# Nanobody substitutions against CyaY

The target is the iron-sulfur cluster assembly protein CyaY from Paraferrimonas.

Target sequence: MTDSEFHQVADDFMNRVEHAIDSNELDIDVDRSGNVMTLEFDDGGQLVLNKQEPLHELWLASKLGASHYQYRGDNKDWFDERNQITLDVVLIDMVDKLSGEALDLS

Starting nanobody, numbered sequentially: QVQLQESGGGLVQAGGSLRLSCAASGTISRLDAMGWYRQAPGKERELVASIIMDVITDYADSVKGRFTISRDNAKNTVYLQMNSLKPEDTAVYYCAVAEEGVELTDDNWAYWGQGTQVTVSS

Modelled complex:
């Protein structure tokens, strides 16, 4: 995977998340600056999604911890090999835990 | 294997300031979370501040507005700036780091420093 390909698939995912938040009219403030996308909730809680170009990874962080995802071209998803789970599933779960809102990434 | 070394503790008068540092050395892989705990005599160790990926910070209510956590990833170092110190801040301060992908609780911090004494006189 080239750096350009990495940014394309990472940005596609971040665009998909932002679109889902807008389309579902969720009460989540979205900020994007450089490699970082921040979701801020009503109570001041945050989820941060960060592009890690040297590793071709997406990193997800909150006050509850951090996890790391590699892109799988065959599945067209971001996968955490350590925990055997996709970023979609984790992000949906974390948005529910931090805000009670249902994020639909389909 | 990671080793943590705290520095910057000492004796200070109430209202004063100290800056603690914690340098991580050894085989350093994915140190996603770094934090500071403190333990006063006869009390349980408590979380003072934590930082994840330079962006997510959390503080104990007793230190909010007075303490600031930060990190320098190039040096694998975490800092705690402590302002407006009070006698009740007197404790041994420990730095800790956590493994990636683990929910942060008091029991799952993987590596701990030896501690540095902070004493705040009235």
């Amino acid at each position: 995977m080239t750096d350009s390909e990495f940014h394309q698939v990472a940005d596609d995912f971040m665009n998909r998340v932002e679109h889902a938040i807008d389309s579902n009219e969720l009460d989540i403030d979205v900020d994007r600056s450089g490699n970082v996308m921040t979701l801020e909730f009503d109570d001041g809680g945050q989820l941060v999604l960060n592009k890690q170009e040297p590793l071709h990874e997406l990193w997800l962080a909150s006050k509850l911890g951090a996890s790391h995802y590699q892109y799988r071209g065959d599945n067209k998803d971001w996968f955490d090999e350590r925990n055997q789970i996709t970023l979609d599933v984790v992000l949906i779960d974390m948005v529910d835990k931090l805000s009670g809102e249902a994020l639909d990434l389909s | 294997q990671v080793q943590l070394q705290e520095s910057g503790g000492g004796l200070v008068q109430a209202g004063g300031s100290l800056r603690l540092s914690c340098a991580a050395s050894g085989t350093i892989s994915r140190l996603d979370a770094m934090g500071w705990y403190r333990q006063a005599p006869g009390k349980e160790r408590e979380l003072v501040a934590s930082i994840i990926m330079d962006v997510i910070t959390d503080y104990a209510d007793s230190v909010k507005g007075r303490f600031t956590i930060s990190r320098d990833n190039a040096k694998n170092t975490v800092y705690l700036q402590m302002n407006s110190l009070k006698p009740e801040d007197t404790a041994v301060y420990y730095c800790a780091v956590a493994e990636e992908g683990v929910e942060l609780t008091d029991d799952n911090w993987a590596y701990w420093g030896q501690g540095t004494q902070v004493t705040v006189s009235s």

Every structure and binding outcome here is a computed estimate, and none is a measurement.

## Round 1: Glu103Pro and Leu104Phe

The predicted outcome of these CDR3 substitutions is a loss of binding against the starting template. In the template, Glu103 grazes target Leu64, while Leu104 forms a backbone hydrogen bond with it and touches target Gly65. The variant has no reliable placement. Proline may distort the loop, but neither change is tested alone.

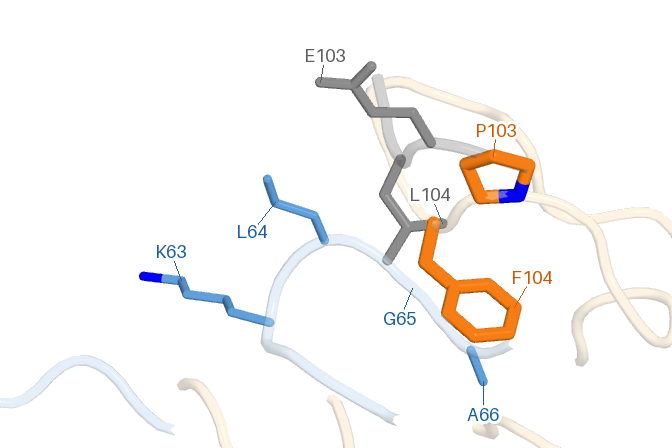
Leu104Phe and Glu103Pro near target Leu64 and Gly65, with old side chains gray, new ones orange and target residues blue. The close-ups each come from a single predicted structure, whose polar contacts are dashed; the text goes by what most predictions agree on, which may be fewer bonds.

## Round 2: Arg30Asn, Asp32Tyr and Gly101Ser

Following these substitutions, the target is expected to be bound about as well as by the template, which stays. In CDR1, Asn30 gives up arginine's salt bridge to target Glu57 and hydrogen bond to His68. Tyr32 also leaves target His68, lying against Gly65 and Ala66. In CDR3, Ser101 keeps the backbone bond to target Ala66, and Glu100 gains a salt bridge to target Arg82, which may offset the losses.

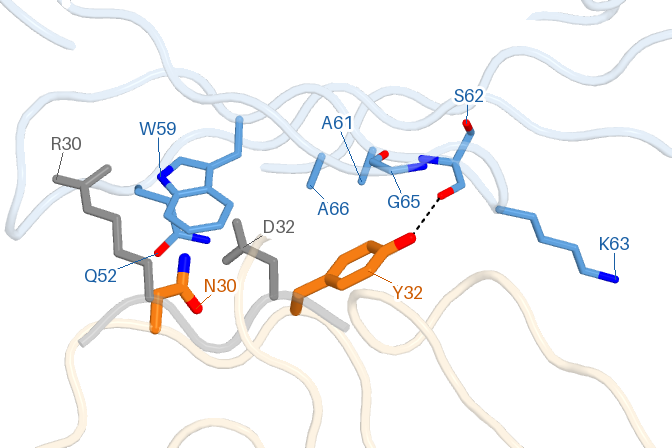
Asp32Tyr and Arg30Asn near target Trp59, Gly65 and Ala66.

## Round 3: Ile56Leu, Glu100Lys and Leu104Ile

This set is predicted to make a poorer binder. The template's Ile56, in CDR2, nestles among target Gln46, Val48, Ala61, Ser62 and Lys63, while Glu100 touches target His68 and Arg82. Lysine could repel that arginine, though the variant's placement is too uncertain to tell.

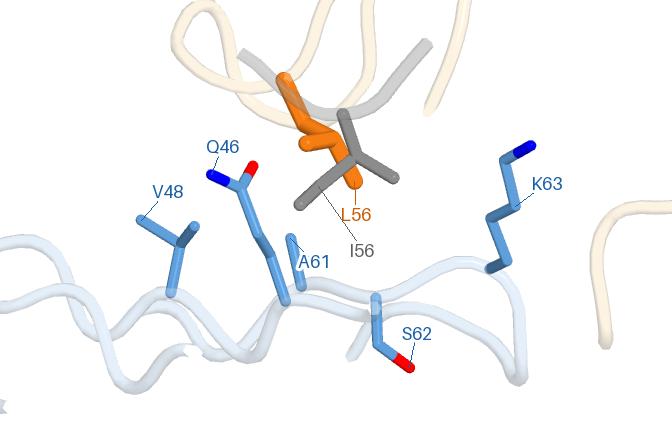
Ile56Leu near target Gln46, Val48 and Ala61.

## Round 4: Ile56Met

Ile56Met alone confers diminished binding in the model. Isoleucine's contacts around target Val48 and Ala61 give way to an uncertain pose. Both side chains are hydrophobic, so shape probably matters: methionine is longer, more flexible and unbranched.

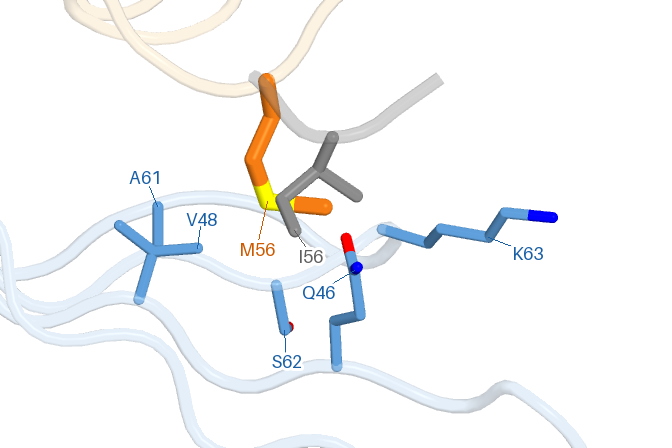
Ile56Met near target Val48, Ala61 and Ser62.

## Round 5: Asp32Gln, Ile52Asp and Glu103Leu

These substitutions produce weaker predicted binding. They alter the residue that hydrogen-bonds to target His68 (Asp32), a CDR2 contact with target Lys63 and Gly65 (Ile52), and a marginal contact (Glu103). No dependable pose emerges. Burying aspartate in place of isoleucine is one plausible cost.

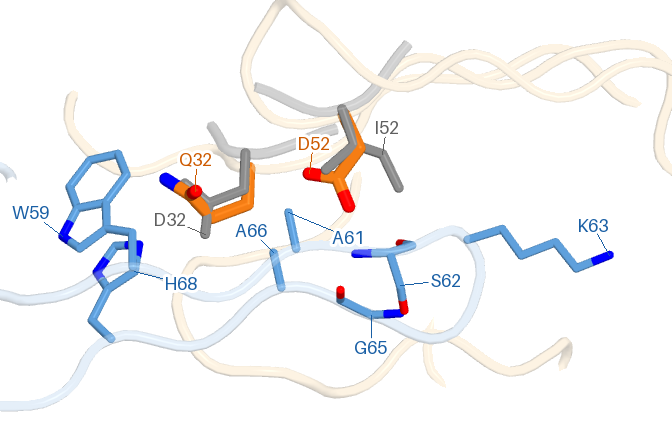
Ile52Asp and Asp32Gln near target Lys63, Gly65 and His68.

## Round 6: Ile52Leu and Met53Leu

If we introduce these leucines into CDR2, we expect looser binding. The template's Met53 lies against target Trp59, Ala61 and Ala66, with Ile52 next to target Gly65. The variant cannot be placed with confidence, suggesting again that hydrophobicity alone is insufficient on this strand surface.

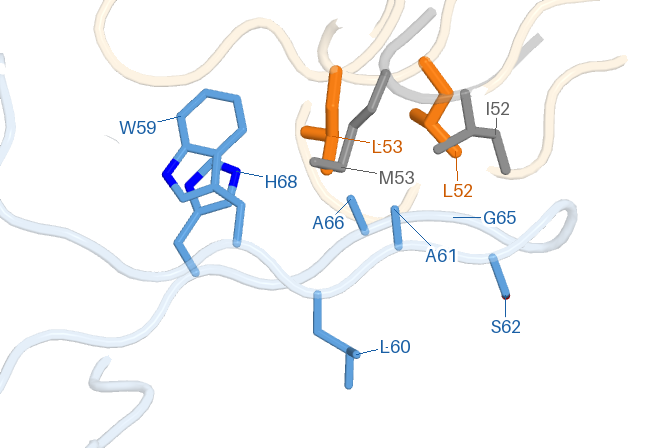
Met53Leu and Ile52Leu near target Trp59, Ala61 and Gly65.

## Round 7: Val55Trp

The predicted outcome of Val55Trp is a large improvement, and it becomes the template. Valine at this CDR2 position reaches only target Val48, whereas tryptophan also covers Asn50, Trp59 and Ala61. Its broad ring probably buries sheet surface that valine leaves exposed. Elsewhere, binder Asp58 meets target Lys63, and Glu100 forms a salt bridge with target Arg82.

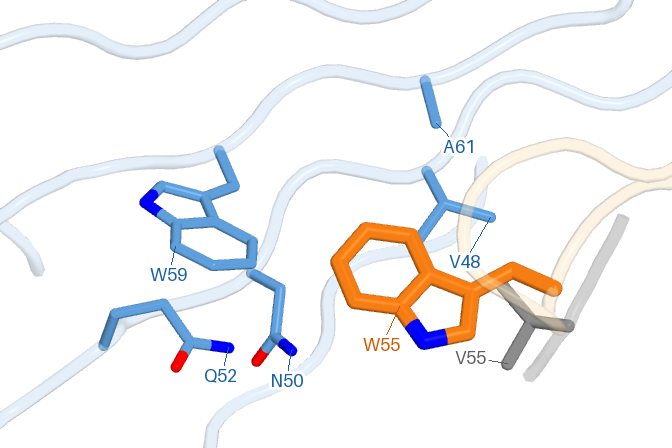
Val55Trp near target Val48, Asn50, Trp59 and Ala61.

## Round 8: Ile56Arg, Glu100Met and Leu104Val

Following these substitutions, the target is predicted to be bound far worse than by the Trp55 template. Arginine brings length and charge to Ile56's site by target Ala61, and methionine cannot keep the salt bridge to target Arg82. Leu104's backbone bond could in principle survive, but without a trustworthy pose the effects cannot be separated.

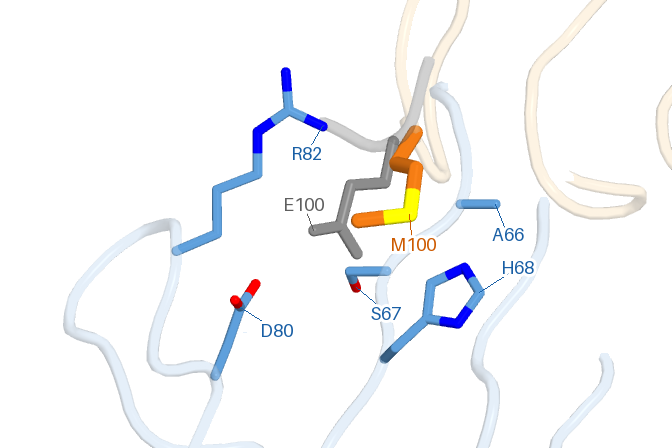
Glu100Met near target His68, Asp80 and Arg82, with the variant laid onto the earlier design's pose.

## Round 9: Arg30Lys and Glu103Trp

This pair is predicted to make a much poorer binder. Lys30 touches target Trp59 and His68 but loses arginine's salt bridge and hydrogen bond. Trp103 trades a salt bridge to target Lys97 for contact with Leu64, Gly65 and Ser67. The lost charge pairs may matter, although Round 2 tolerates losing Arg30, so the contacts explain this only partly.

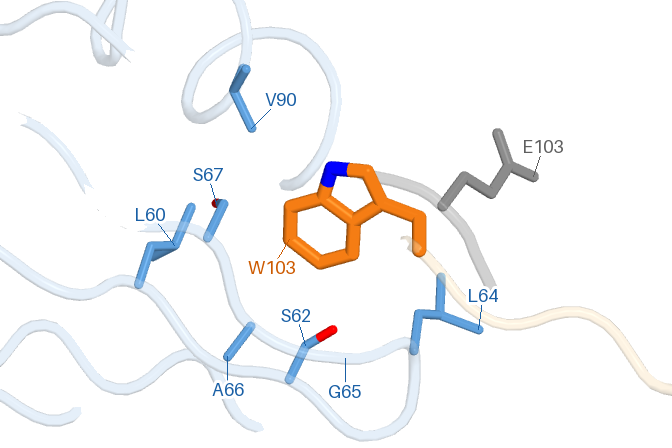
Glu103Trp near target Leu64, Gly65 and Ser67.

## Round 10: Ile52Val

Ile52Val confers essentially no change in modelled binding, and the template keeps isoleucine. Both residues touch target Gly65 and Ala66, so isoleucine's extra carbon appears dispensable.

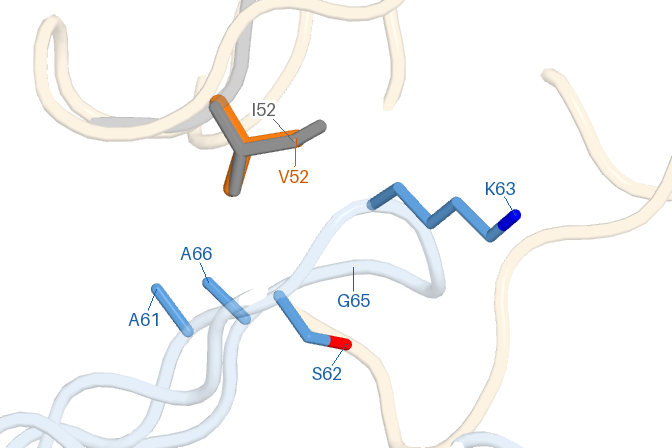
Ile52Val near target Gly65 and Ala66.

## Round 11: Ile56Val and Gly101Arg

This pair produces tighter predicted binding, and both substitutions enter the template. Val56 retains target Ala61, Ser62 and Lys63 while releasing Gln46 and Val48. Arg101 keeps the backbone bond to target Ala66, despite approaching the like-charged Arg82. Binder Glu100 loses its salt bridge but gains contact with target Ser67 and a hydrogen bond to Asn83. Neither substitution can be credited separately, though valine preserves the beta-branching that methionine lacks.

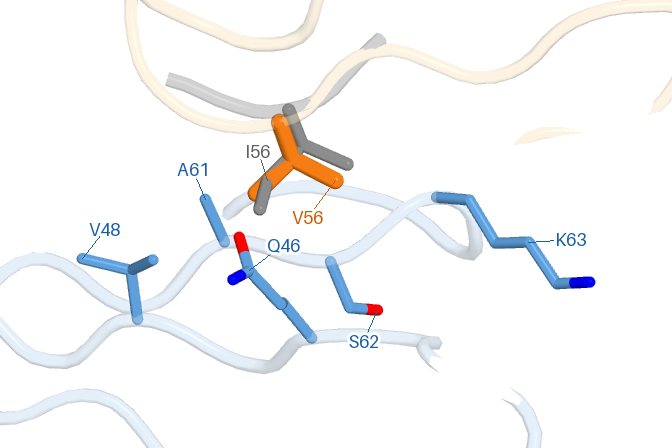
Ile56Val near target Ala61, Ser62 and Lys63.

## Round 12: Arg30Trp, Glu100Ser and Arg101Val

If we introduce these substitutions, we expect much looser binding. Trp30 keeps only target Trp59, losing Glu57 and His68. Ser100 hydrogen-bonds to the backbone of target Ala66 but abandons glutamate's bonds to His68 and Asn83. Val101 preserves its backbone bond. Serine's short reach is a plausible cause.

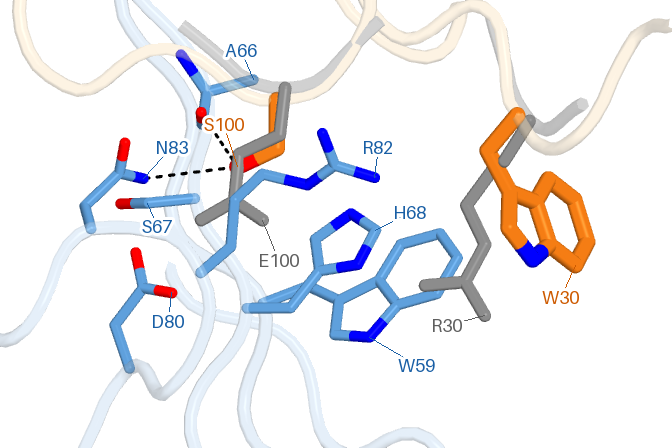
Glu100Ser and Arg30Trp near target Trp59, His68 and Asn83.

## Round 13: Arg30Leu, Arg101Thr and Val102Leu

The predicted outcome of this set is an improvement, and all three join the template. Leu30 likewise keeps only target Trp59, but neighboring binder Leu31 now settles against target Trp59, Ala66 and His68, while Asp32 loses its hydrogen bond. Thr101 retains the backbone bond and removes the positive charge near target Arg82. In CDR3, Leu102 touches target Asn83 and Val90, as valine does. Better hydrophobic burial and less repulsion may both contribute.

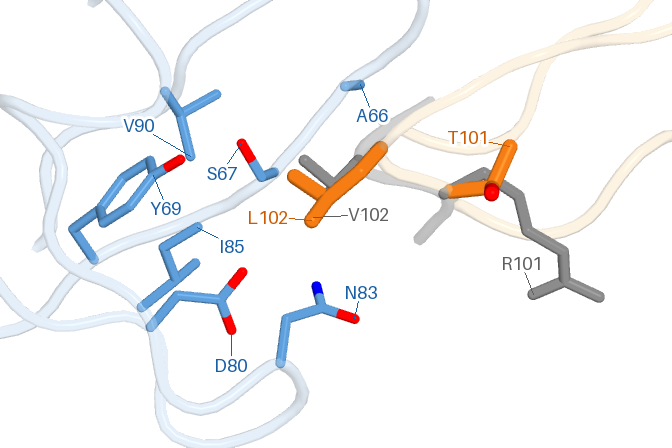
Val102Leu and Arg101Thr near target Ala66, Asn83 and Val90.

## Round 14: Glu100Lys, Leu102Tyr and Leu104Asn

Following these substitutions, the target is expected to be bound far worse. The template's Glu100 now hydrogen-bonds to target His68 and again pairs with Arg82, an arrangement that charge reversal would probably disrupt. Leu102 by target Val90 and Leu104 by target Leu64 change too, and the variant has no credible pose to distinguish their effects.

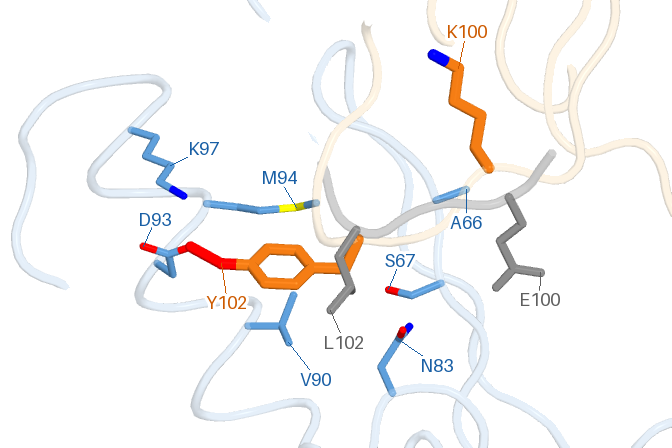
Leu102Tyr and Glu100Lys near target Ser67, Asn83 and Val90.

## Round 15: Leu31Pro and Leu102Tyr

This pair is predicted to make a poorer binder. Tyr102 adds target Ile85 to leucine's contacts, but Pro31 has no steady partner where leucine touches target Trp59, Ala66 and His68. Binder Leu30 also leaves Trp59, and Glu100 loses its salt bridge. The CDR1 disruption seems the likelier cause.

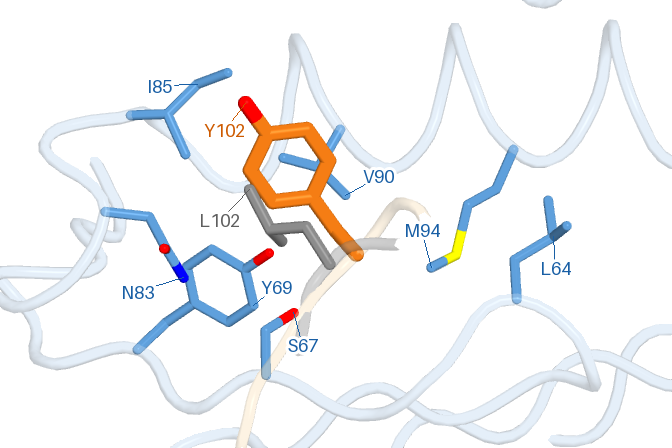
Leu102Tyr near target Asn83, Ile85 and Val90.

## Round 16: Leu31Asn, Glu100Gly and Leu104Arg

These substitutions confer greatly diminished binding in the model. Asparagine makes the position facing target Trp59 polar, glycine removes the carboxylate that pairs with target Arg82, and arginine adds charge near target Leu64. Any could contribute, and the pose is unresolved.

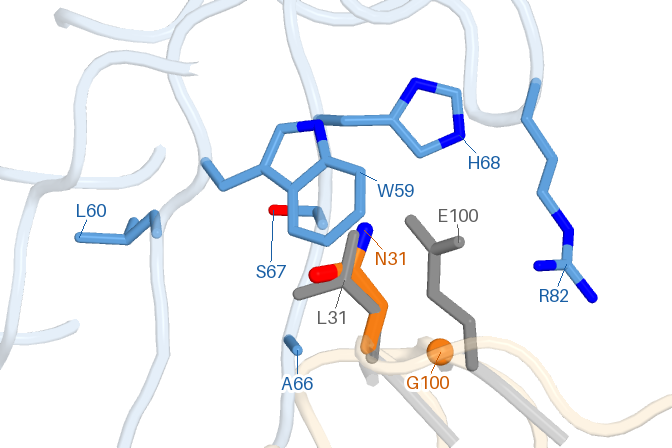
Leu31Asn and Glu100Gly near target Trp59, His68 and Arg82.

## The resulting design

The best design is the Round 13 template, carrying Arg30Leu, Val55Trp, Ile56Val, Gly101Thr and Val102Leu. It is predicted to bind far better than the starting nanobody, with a confidently modelled interface.

Final sequence: QVQLQESGGGLVQAGGSLRLSCAASGTISLLDAMGWYRQAPGKERELVASIIMDWVTDYADSVKGRFTISRDNAKNTVYLQMNSLKPEDTAVYYCAVAEETLELTDDNWAYWGQGTQVTVSS

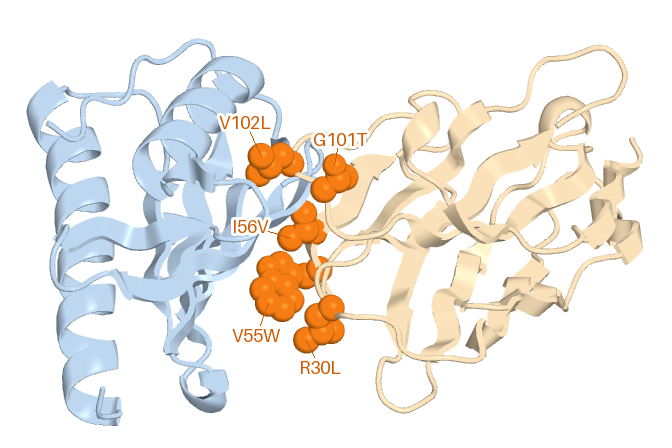
The whole final complex, with the target pale blue, the binder pale orange and side chains that differ from the start as orange spheres.

## What CyaY wants from a binder

The predictions favor hydrophobic coverage of the target's sheet. Binder Trp55 gives the only isolated gain and finally rests on target Val36 and Val48. Binder Leu30, Leu31 and Met53 gather around target Trp59. Compact, beta-branched residues suit position 52 (isoleucine or valine), over target Gly65 and Ala66, and position 56 (valine in the best design), by target Ala61 and Ser62.

In CDR3, they favor Glu100 facing target His68 and Arg82, leucine at 102 beside target Val90, and backbone hydrogen bonds from position 101 to target Ala66 and from Leu104 to target Leu64. The bond at 101 survives varied side chains.

They disfavor methionine at 56. Every variant replacing Leu31, Met53, Glu100, Glu103 or Leu104 also fares worse in the model, but always alongside other substitutions, so those positions warrant caution without being individually shown to be essential.